The binder covers a mixed surface of a DUF1893 domain-containing protein from Oscillospiraceae, where a hydrophobic patch on strand and loop residues is bordered by polar loops and the charged end of a helix. The binder is a helical miniprotein of 69 residues. All structures and outcomes described here are computed predictions, untested by experiment.

Target sequence: MNTILQTLKQEMIDRGYKCVAGKGEGVLFSSHKNGIAPLLDLYEAKLGGEGGLCICDRVFGKAAVFVAYLCGARDCYAFVASRPALDLAAELGMRLDCETEVPFIENRDKTGQCPIENSVMDCHTPEEALAAIRRRLAALRG

Starting binder: MKKLTKEQKQLKAQFLIALYDDDAEEARRLIKKMKKDYKASGVLTPKDFKQGKFDPEYEKLLEEFEKSQ

A model of the two together, with the target as the first chain:
Amino acid sequence: MNTILQTLKQEMIDRGYKCVAGKGEGVLFSSHKNGIAPLLDLYEAKLGGEGGLCICDRVFGKAAVFVAYLCGARDCYAFVASRPALDLAAELGMRLDCETEVPFIENRDKTGQCPIENSVMDCHTPEEALAAIRRRLAALRG
Amino acid sequence: MKKLTKEQKQLKAQFLIALYDDDAEEARRLIKKMKKDYKASGVLTPKDFKQGKFDPEYEKLLEEFEKSQ
């Protein structure tokens, strides 16, 4: 894990953030929102256009990899990463590191996979995944 | 504090996923289970126990999660 990611991870721990992103010498973005919302907010902020963006989050699923890639991040860390996330990161040339790997991110009932993860399992591009994520979030709100 | 076993790391992962999914009941259940297991296995230090902490990272995470409820 590179020095920038180590700094971001420590900020996440020290400040209680759910997600932290930054470049070079500093934090550019932080969020306390749960789920995929921090990465969607980061994407809308357009902070990663010149490269070098690093992202730390608590949980990285396949959806998170797709959105992080759109944010311009190629070096990421999460405490928990799913196997689909690790596999996708490798396919996209993203360095994703984690403390603990899980086979997939479970849904609340422990009957299957998280709905956001399900929405992106058949996606092949980050843009396709973003559209799928947004549709699923709108449906979950009802 | 001692290093976590594979099983303890998986329990930590389950807790973090519960927070990620906004599952407050599961998050509270898992943190209680983690505290009990970490105390029994000696992962918690006497200082951590006296301060009511089992892992400073998780105490901060739980506090922020409960505020968002």

In the starting model, Ala13, Leu16, Ile17 and Tyr20 of binder helix 1 cover the patch formed by target Val59, Phe79 and Val80. The acidic stretch that follows meets target Asn34, Arg108 and Lys110, while helix 4 lies against target Ile13, Asp14, Gly16 and Arg58. Each step mutates the best binder so far, called the template, and is compared with it.

## Step 1: A13V+D21P

A13V+D21P is expected to give a much weaker binder. In the template, Ala13 rests against target Val80 and Thr100, and Asp21 grazes target Asn107 and Arg108. The variant cannot be placed reliably. Valine may crowd a close fit, and proline, lacking an amide hydrogen, may distort the end of helix 1, but their effects cannot be separated. Neither is kept.

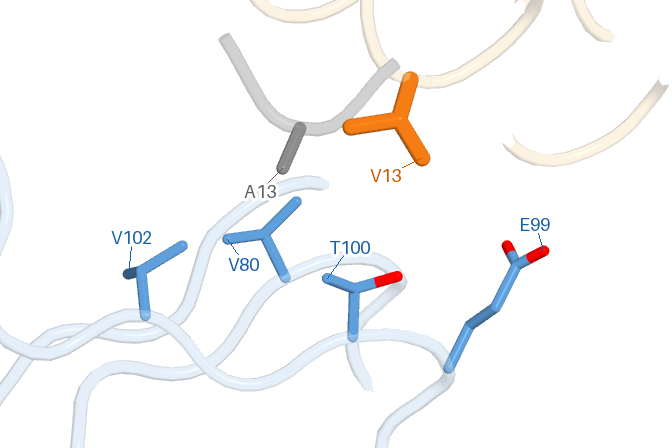
A13V beside target Val80, Glu99, Thr100 and Val102, with the old side chain gray, the new one orange and target residues blue. Only one of the repeated predictions is pictured each time, with dashes for its possible hydrogen bonds; the description keeps to bonds found in a majority of the models.

## Step 2: Y58V+E63R

Y58V+E63R is inferior by the score and is dropped. Neither helix 4 position has a consistent target contact in the template, and the variant's placement is uncertain, so contacts do not explain the result. An indirect effect on the binder's fold is possible.

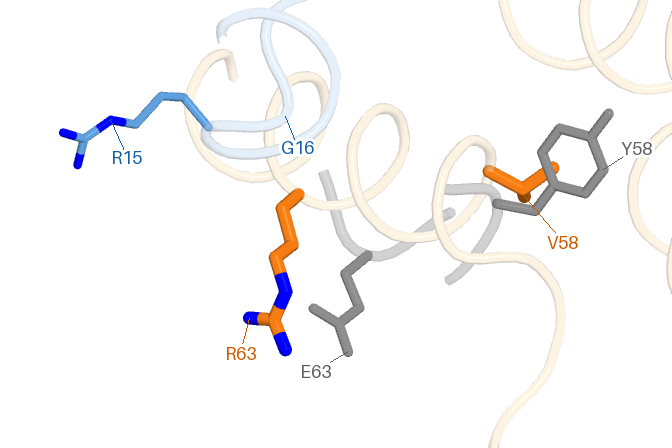
Y58V+E63R with target Arg15 and Gly16.

## Step 3: A24D

A24D is predicted to be severely damaging, and the template stands. Ala24, in binder helix 2, does not steadily touch the target, and no dependable complex emerges with aspartate. Another carboxylate directly after the binder's Asp21, Asp22 and Asp23 may destabilize this turn.

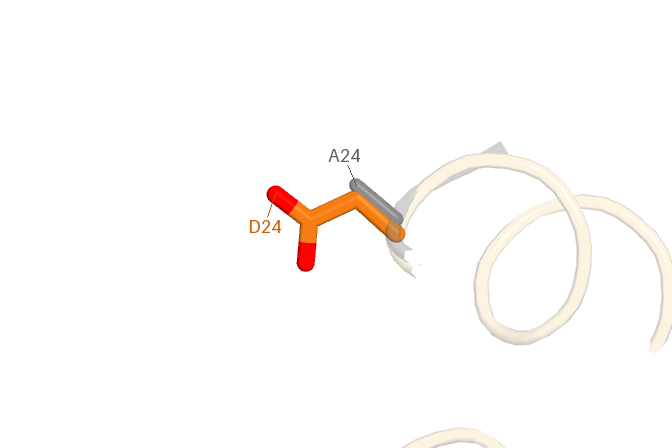
A24D, with no target residue near enough to be drawn.

## Step 4: I17V+D22T

With I17V+D22T, the design is less likely to bind, by the model. Binder Ile17 originally lies against target Val80, while loop residue Asp22 hydrogen-bonds to target Asn34 and, through its backbone, to Arg108. The new contacts are unresolved. Valine shortens a hydrophobic side chain and threonine adds a branch to the loop, so either could be responsible. Both are discarded.

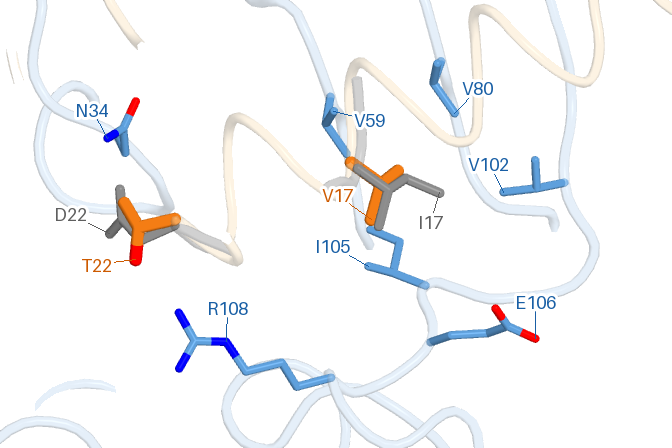
I17V+D22T among target residues including Asn34, Val59, Val80 and Arg108.

## Step 5: D22N

D22N is expected to make a weaker binder and is not retained. Asparagine is about the size of aspartate but is neutral and replaces an acceptor oxygen with a donor group. This might disturb the hydrogen bond to target Asn34, although the variant is modelled too uncertainly to show it.

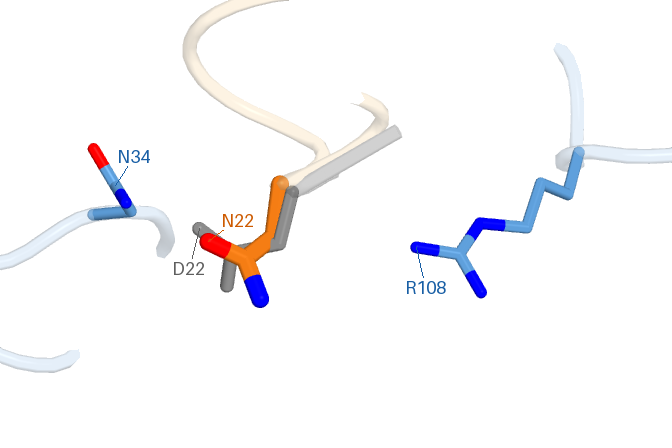
D22N with target Asn34 and Arg108.

## Step 6: E64T

E64T is predicted to be damaging, so glutamate stays. Glu64 of binder helix 4 lies over target Gly16, whereas the threonine variant has no well-defined position on the target. A short, β-branched residue may lack the necessary reach, and it generally suits a helix less well.

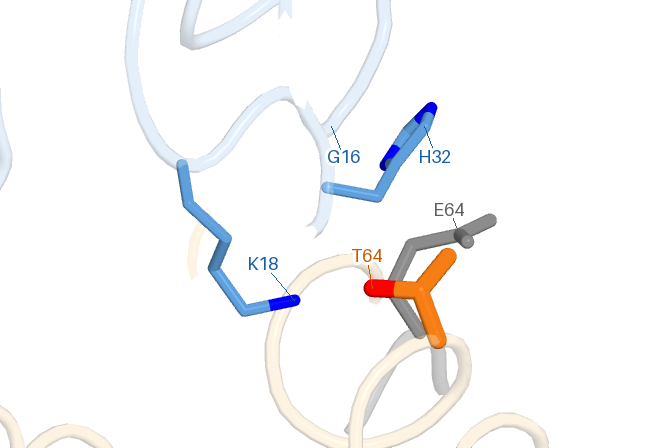
E64T with target Gly16, Lys18 and His32.

## Step 7: K9Y+L61K

By the score, K9Y+L61K is inferior to the template and is set aside. Binder Lys9, in helix 1, only brushes target Thr100, and Leu61, in helix 4, leans on target Arg58. Lysine near that arginine could be repelled, but without a trustworthy complex or separate variants this remains conjecture.

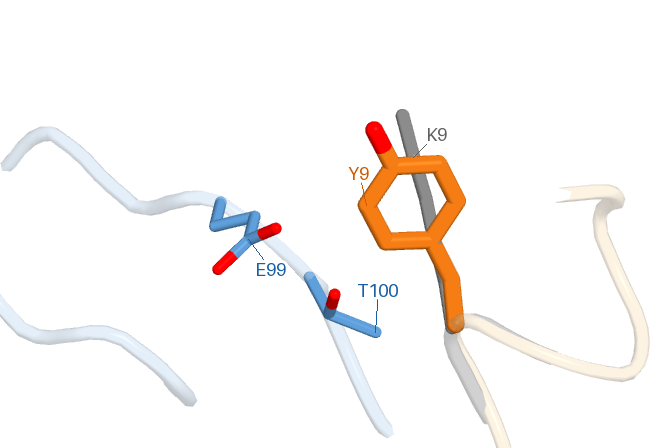
K9Y with target Glu99 and Thr100.

## Step 8: D21P+L61F

D21P+L61F leaves the design far less likely to bind, by the model, and is rejected. What becomes of the light contact of binder position 21 with target Asn107 and Arg108, or that of position 61 with Arg58, is unclear. Both variants carrying Pro21 fall sharply, which suggests a backbone problem, though the bulky phenylalanine may also contribute.

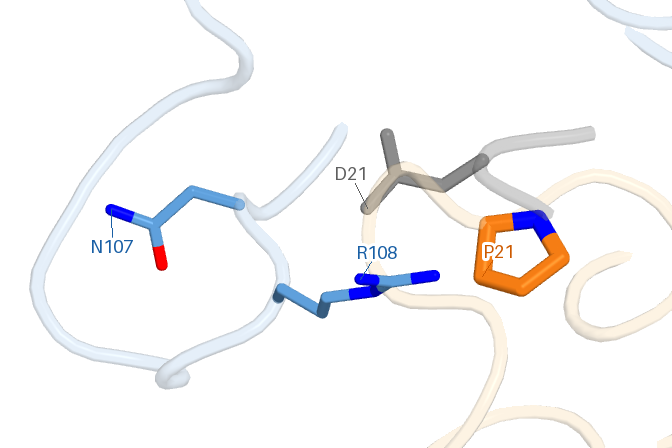
D21P with target Asn107 and Arg108.

## Step 9: A24L

A24L is predicted to diminish binding, and alanine is kept. There is no steady target contact to lose here, and the variant yields no reliable arrangement. Since both a charged and a hydrophobic replacement fare poorly, the binder's own structure may need a small residue at this point in helix 2.

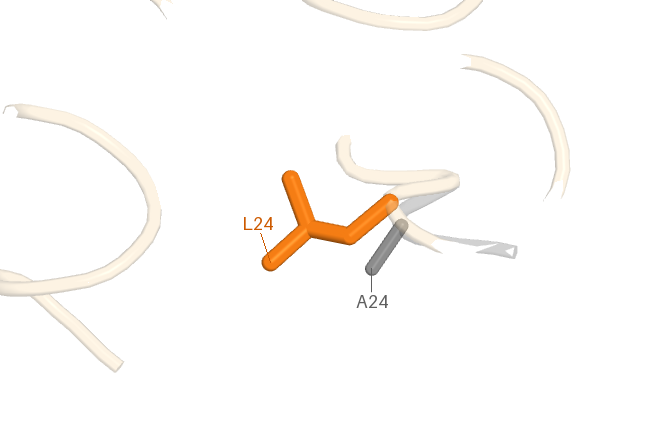
A24L, with no target residue within drawing distance.

## Step 10: K12E+Y20T

The K12E+Y20T variant is expected to be a weaker binder and goes no further. In the template, Lys12 forms a salt bridge with target Glu99, and Tyr20 covers target Gly35 and Val59 while sharing a main-chain hydrogen bond with Gly35. The variant's contacts are uncertain, but glutamate would oppose a like charge and threonine would remove a broad aromatic surface.

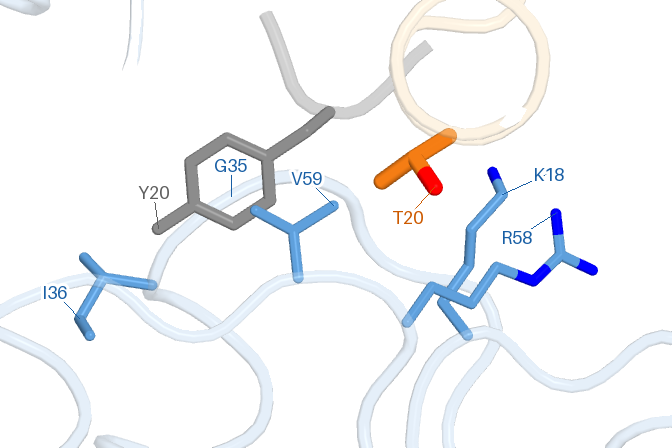
Y20T with target Lys18, Gly35, Ile36, Arg58 and Val59.

## Step 11: K12Y+I17T

K12Y+I17T is predicted to diminish binding sharply, leaving the template unchanged. Tyrosine cannot reproduce the salt bridge from binder Lys12 to target Glu99, and threonine brings a hydroxyl to where Ile17 meets the nonpolar target Val80. Either loss could matter, and the model settles on no clear binding mode.

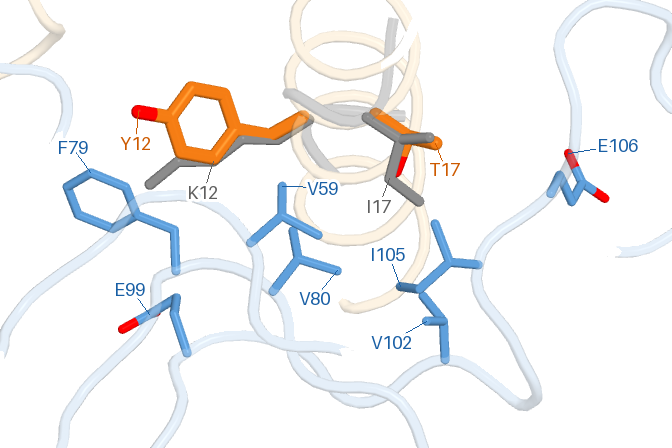
K12Y+I17T among target residues including Val59, Phe79, Val80 and Glu99.

## Step 12: E64Y

E64Y is inferior by the score and is not adopted. Whether tyrosine preserves the contact of binder Glu64 with target Gly16 cannot be read from the uncertain complex. With threonine also disfavored, a flexible or acidic side chain may best suit this edge, near target Lys18 and His32.

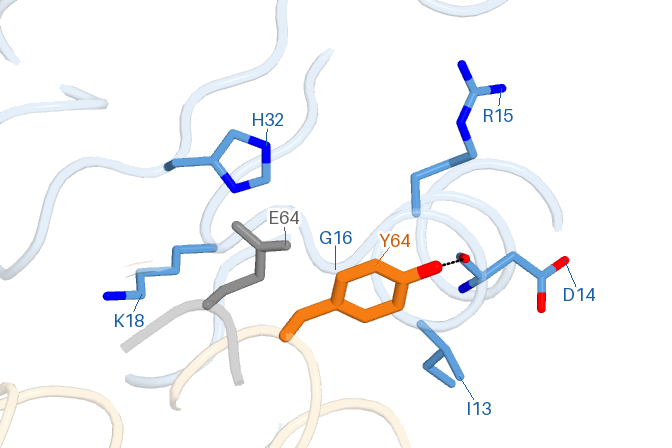
E64Y with target Ile13 to Gly16, Lys18 and His32.

## Step 13: F65V

F65V makes this template less likely to bind, by the model, and is not carried forward. Phe65 of binder helix 4 only skims target Asn34, and the variant is not docked with any certainty. So marginal a contact offers little explanation.

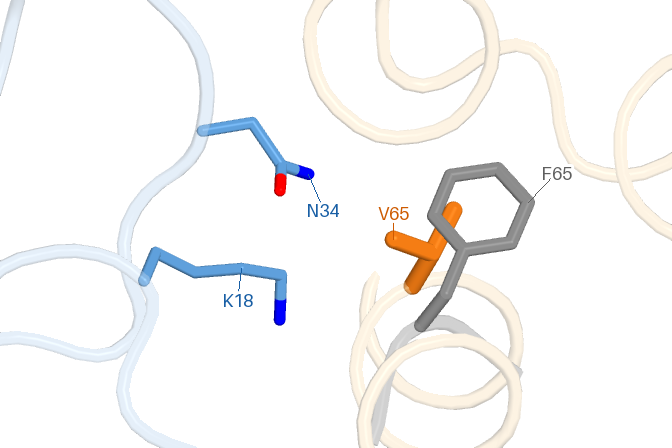
F65V with target Lys18 and Asn34.

## Step 14: D21H+L61V

D21H+L61V is predicted to boost binding greatly and becomes the template. Where binder Asp21 hardly reached the target, His21 hydrogen-bonds to the backbone of target Glu106 and nestles against Asn107, Arg108 and Cys114. Binder Val61 keeps leucine's contact with target Arg58 and adds Gly16 and Lys18.

Elsewhere, binder Ile17 gains contact with target Val59, binder Lys60 meets target Arg15, and the backbone of binder Glu57 bonds to target Arg58. The backbone bond from binder Asp22 to target Arg108 is lost. Histidine plausibly suits the target loop by combining a flat ring with hydrogen bonding, and the smaller valine may let helix 4 settle closer. Neither mutation can be credited alone.

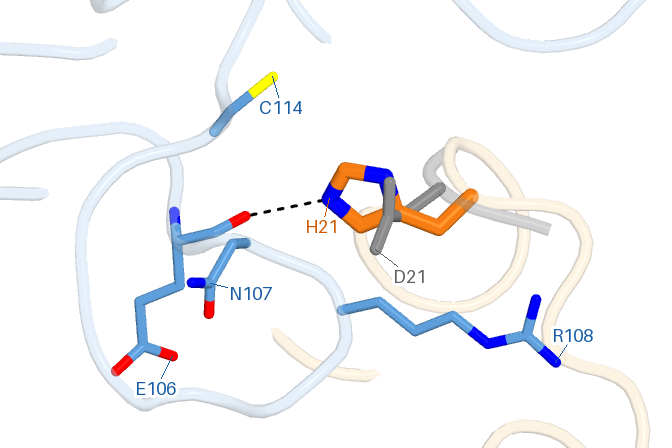
D21H with target Glu106, Asn107, Arg108 and Cys114.

## Step 15: D23T+K60R

D23T+K60R is expected to yield a far weaker binder and is discarded. Thr23 in the binder loop still touches target Arg108 but lacks aspartate's salt bridge. Binder Lys60 lay against target Asp14 and Arg15, whereas Arg60 contacts Ile13, Asp14 and Gly16 and bonds to the Ile13 backbone. Meanwhile, target Arg58 loses its contact with binder Leu16 and its bond to Glu57. The missing charge pair or a shift of helix 4 may outweigh what arginine adds.

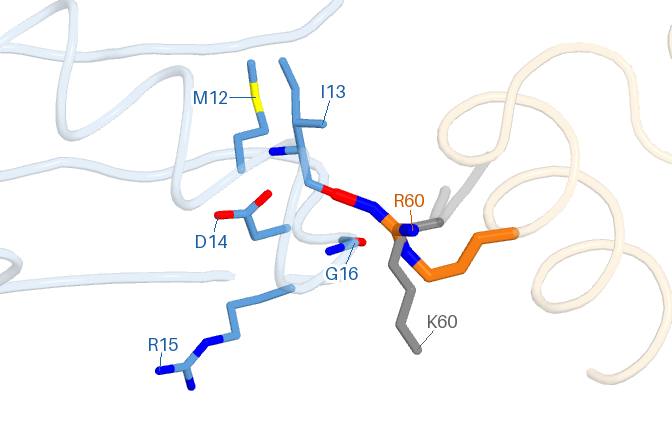
K60R with target Met12 to Gly16.

## Step 16: D22S+P56K

D22S+P56K is predicted to be advantageous, and both mutations enter the template. Binder Ser22 retains the hydrogen bond to target Asn34, so that bond needs no negative charge. In helix 4, Pro56 scarcely met target Ile13, while Lys56 lies against target Asp14 and forms a salt bridge with it.

Binder Lys12 gains packing against target Phe79 and Glu99, as does binder Phe65 against Asn34. Links from binder Gln10, Ala13 and Glu57 to target Glu101, Thr100 and Arg58, respectively, disappear. The new charge pair is a plausible cause of the gain, but serine's share is unknown.

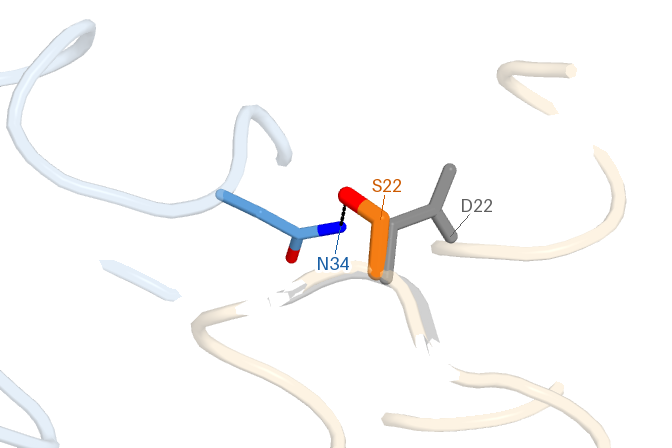
D22S with target Asn34.

## Step 17: D23W

D23W is predicted to diminish binding, so aspartate remains. Tryptophan spreads over target Asn107 and Arg108 but forfeits the salt bridge to Arg108, and binder His21 loses its packing against both residues. The large ring appears to compete with histidine for the same surface. As with threonine, contact alone does not seem to replace the charge.

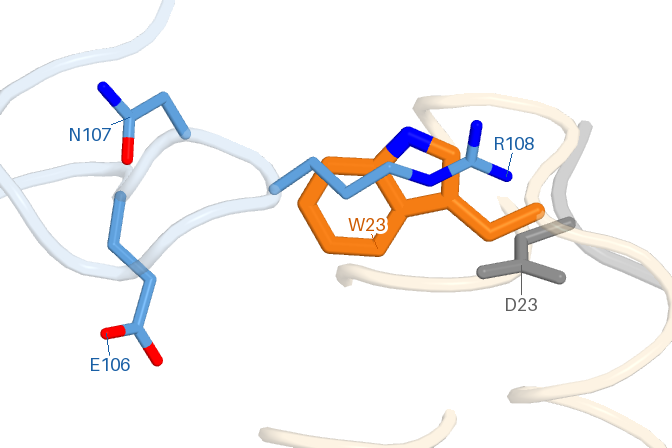
D23W with target Glu106, Asn107 and Arg108.

## Step 18: F65V

On the present template, F65V is superior by the score and is kept. Binder Phe65 rested against target Asn34, whereas Val65 makes only glancing contact with Lys18 and Asn34, and a backbone hydrogen bond from binder Leu19 to Asn34 is lost. These contacts do not explain the gain. The same mutation was unfavorable in step 13, so its effect depends on the surrounding sequence, perhaps through the seating of helix 4.

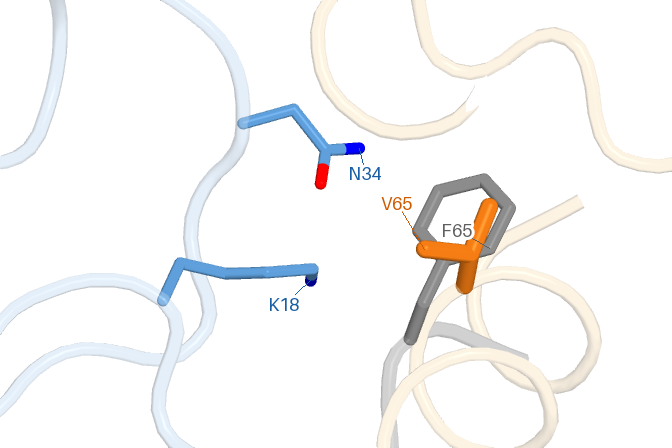
F65V beside target Lys18 and Asn34.

## The resulting design

The best design overall carries D21H+D22S+P56K+L61V+F65V. It is far superior to the start by the score, and its interface is modelled with confidence.

Final binder: MKKLTKEQKQLKAQFLIALYHSDAEEARRLIKKMKKDYKASGVLTPKDFKQGKFDKEYEKVLEEVEKSQ

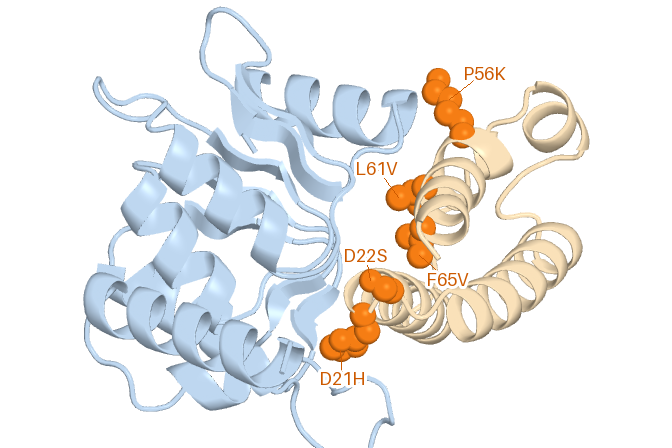
The whole final complex, with the target pale blue, the binder pale orange and side chains that differ from the start as orange spheres.

The predictions favor a nonpolar face on binder helix 1 over target Val59, Phe79 and Val80, made of a small Ala13, aliphatic Leu16 and Ile17, and aromatic Tyr20. Next to it, they favor a hydrogen-bonding ring, His21, against the target loop around Glu106, and a small polar residue such as Ser22 facing target Asn34. On helix 4, they favor a compact Val61 and a flexible Glu64, with Val65 preferred only alongside the other retained mutations.

Around this core, the preferred binder charges complement the target's: Lys12 against Glu99, Asp23 against Arg108, Glu26 against Lys110 and Lys56 against Asp14. Several of these preferences rest on paired mutations, and those for Leu16 and Glu26 on modelled contacts alone. Single mutations argue against enlarging binder Ala24, or placing asparagine at 22, tryptophan at 23, or threonine or tyrosine at 64. With less certainty, the predictions also disfavor proline at 21, shorter side chains at 17 and 20, lysine or phenylalanine at 61, and loss of the positive charge at 12.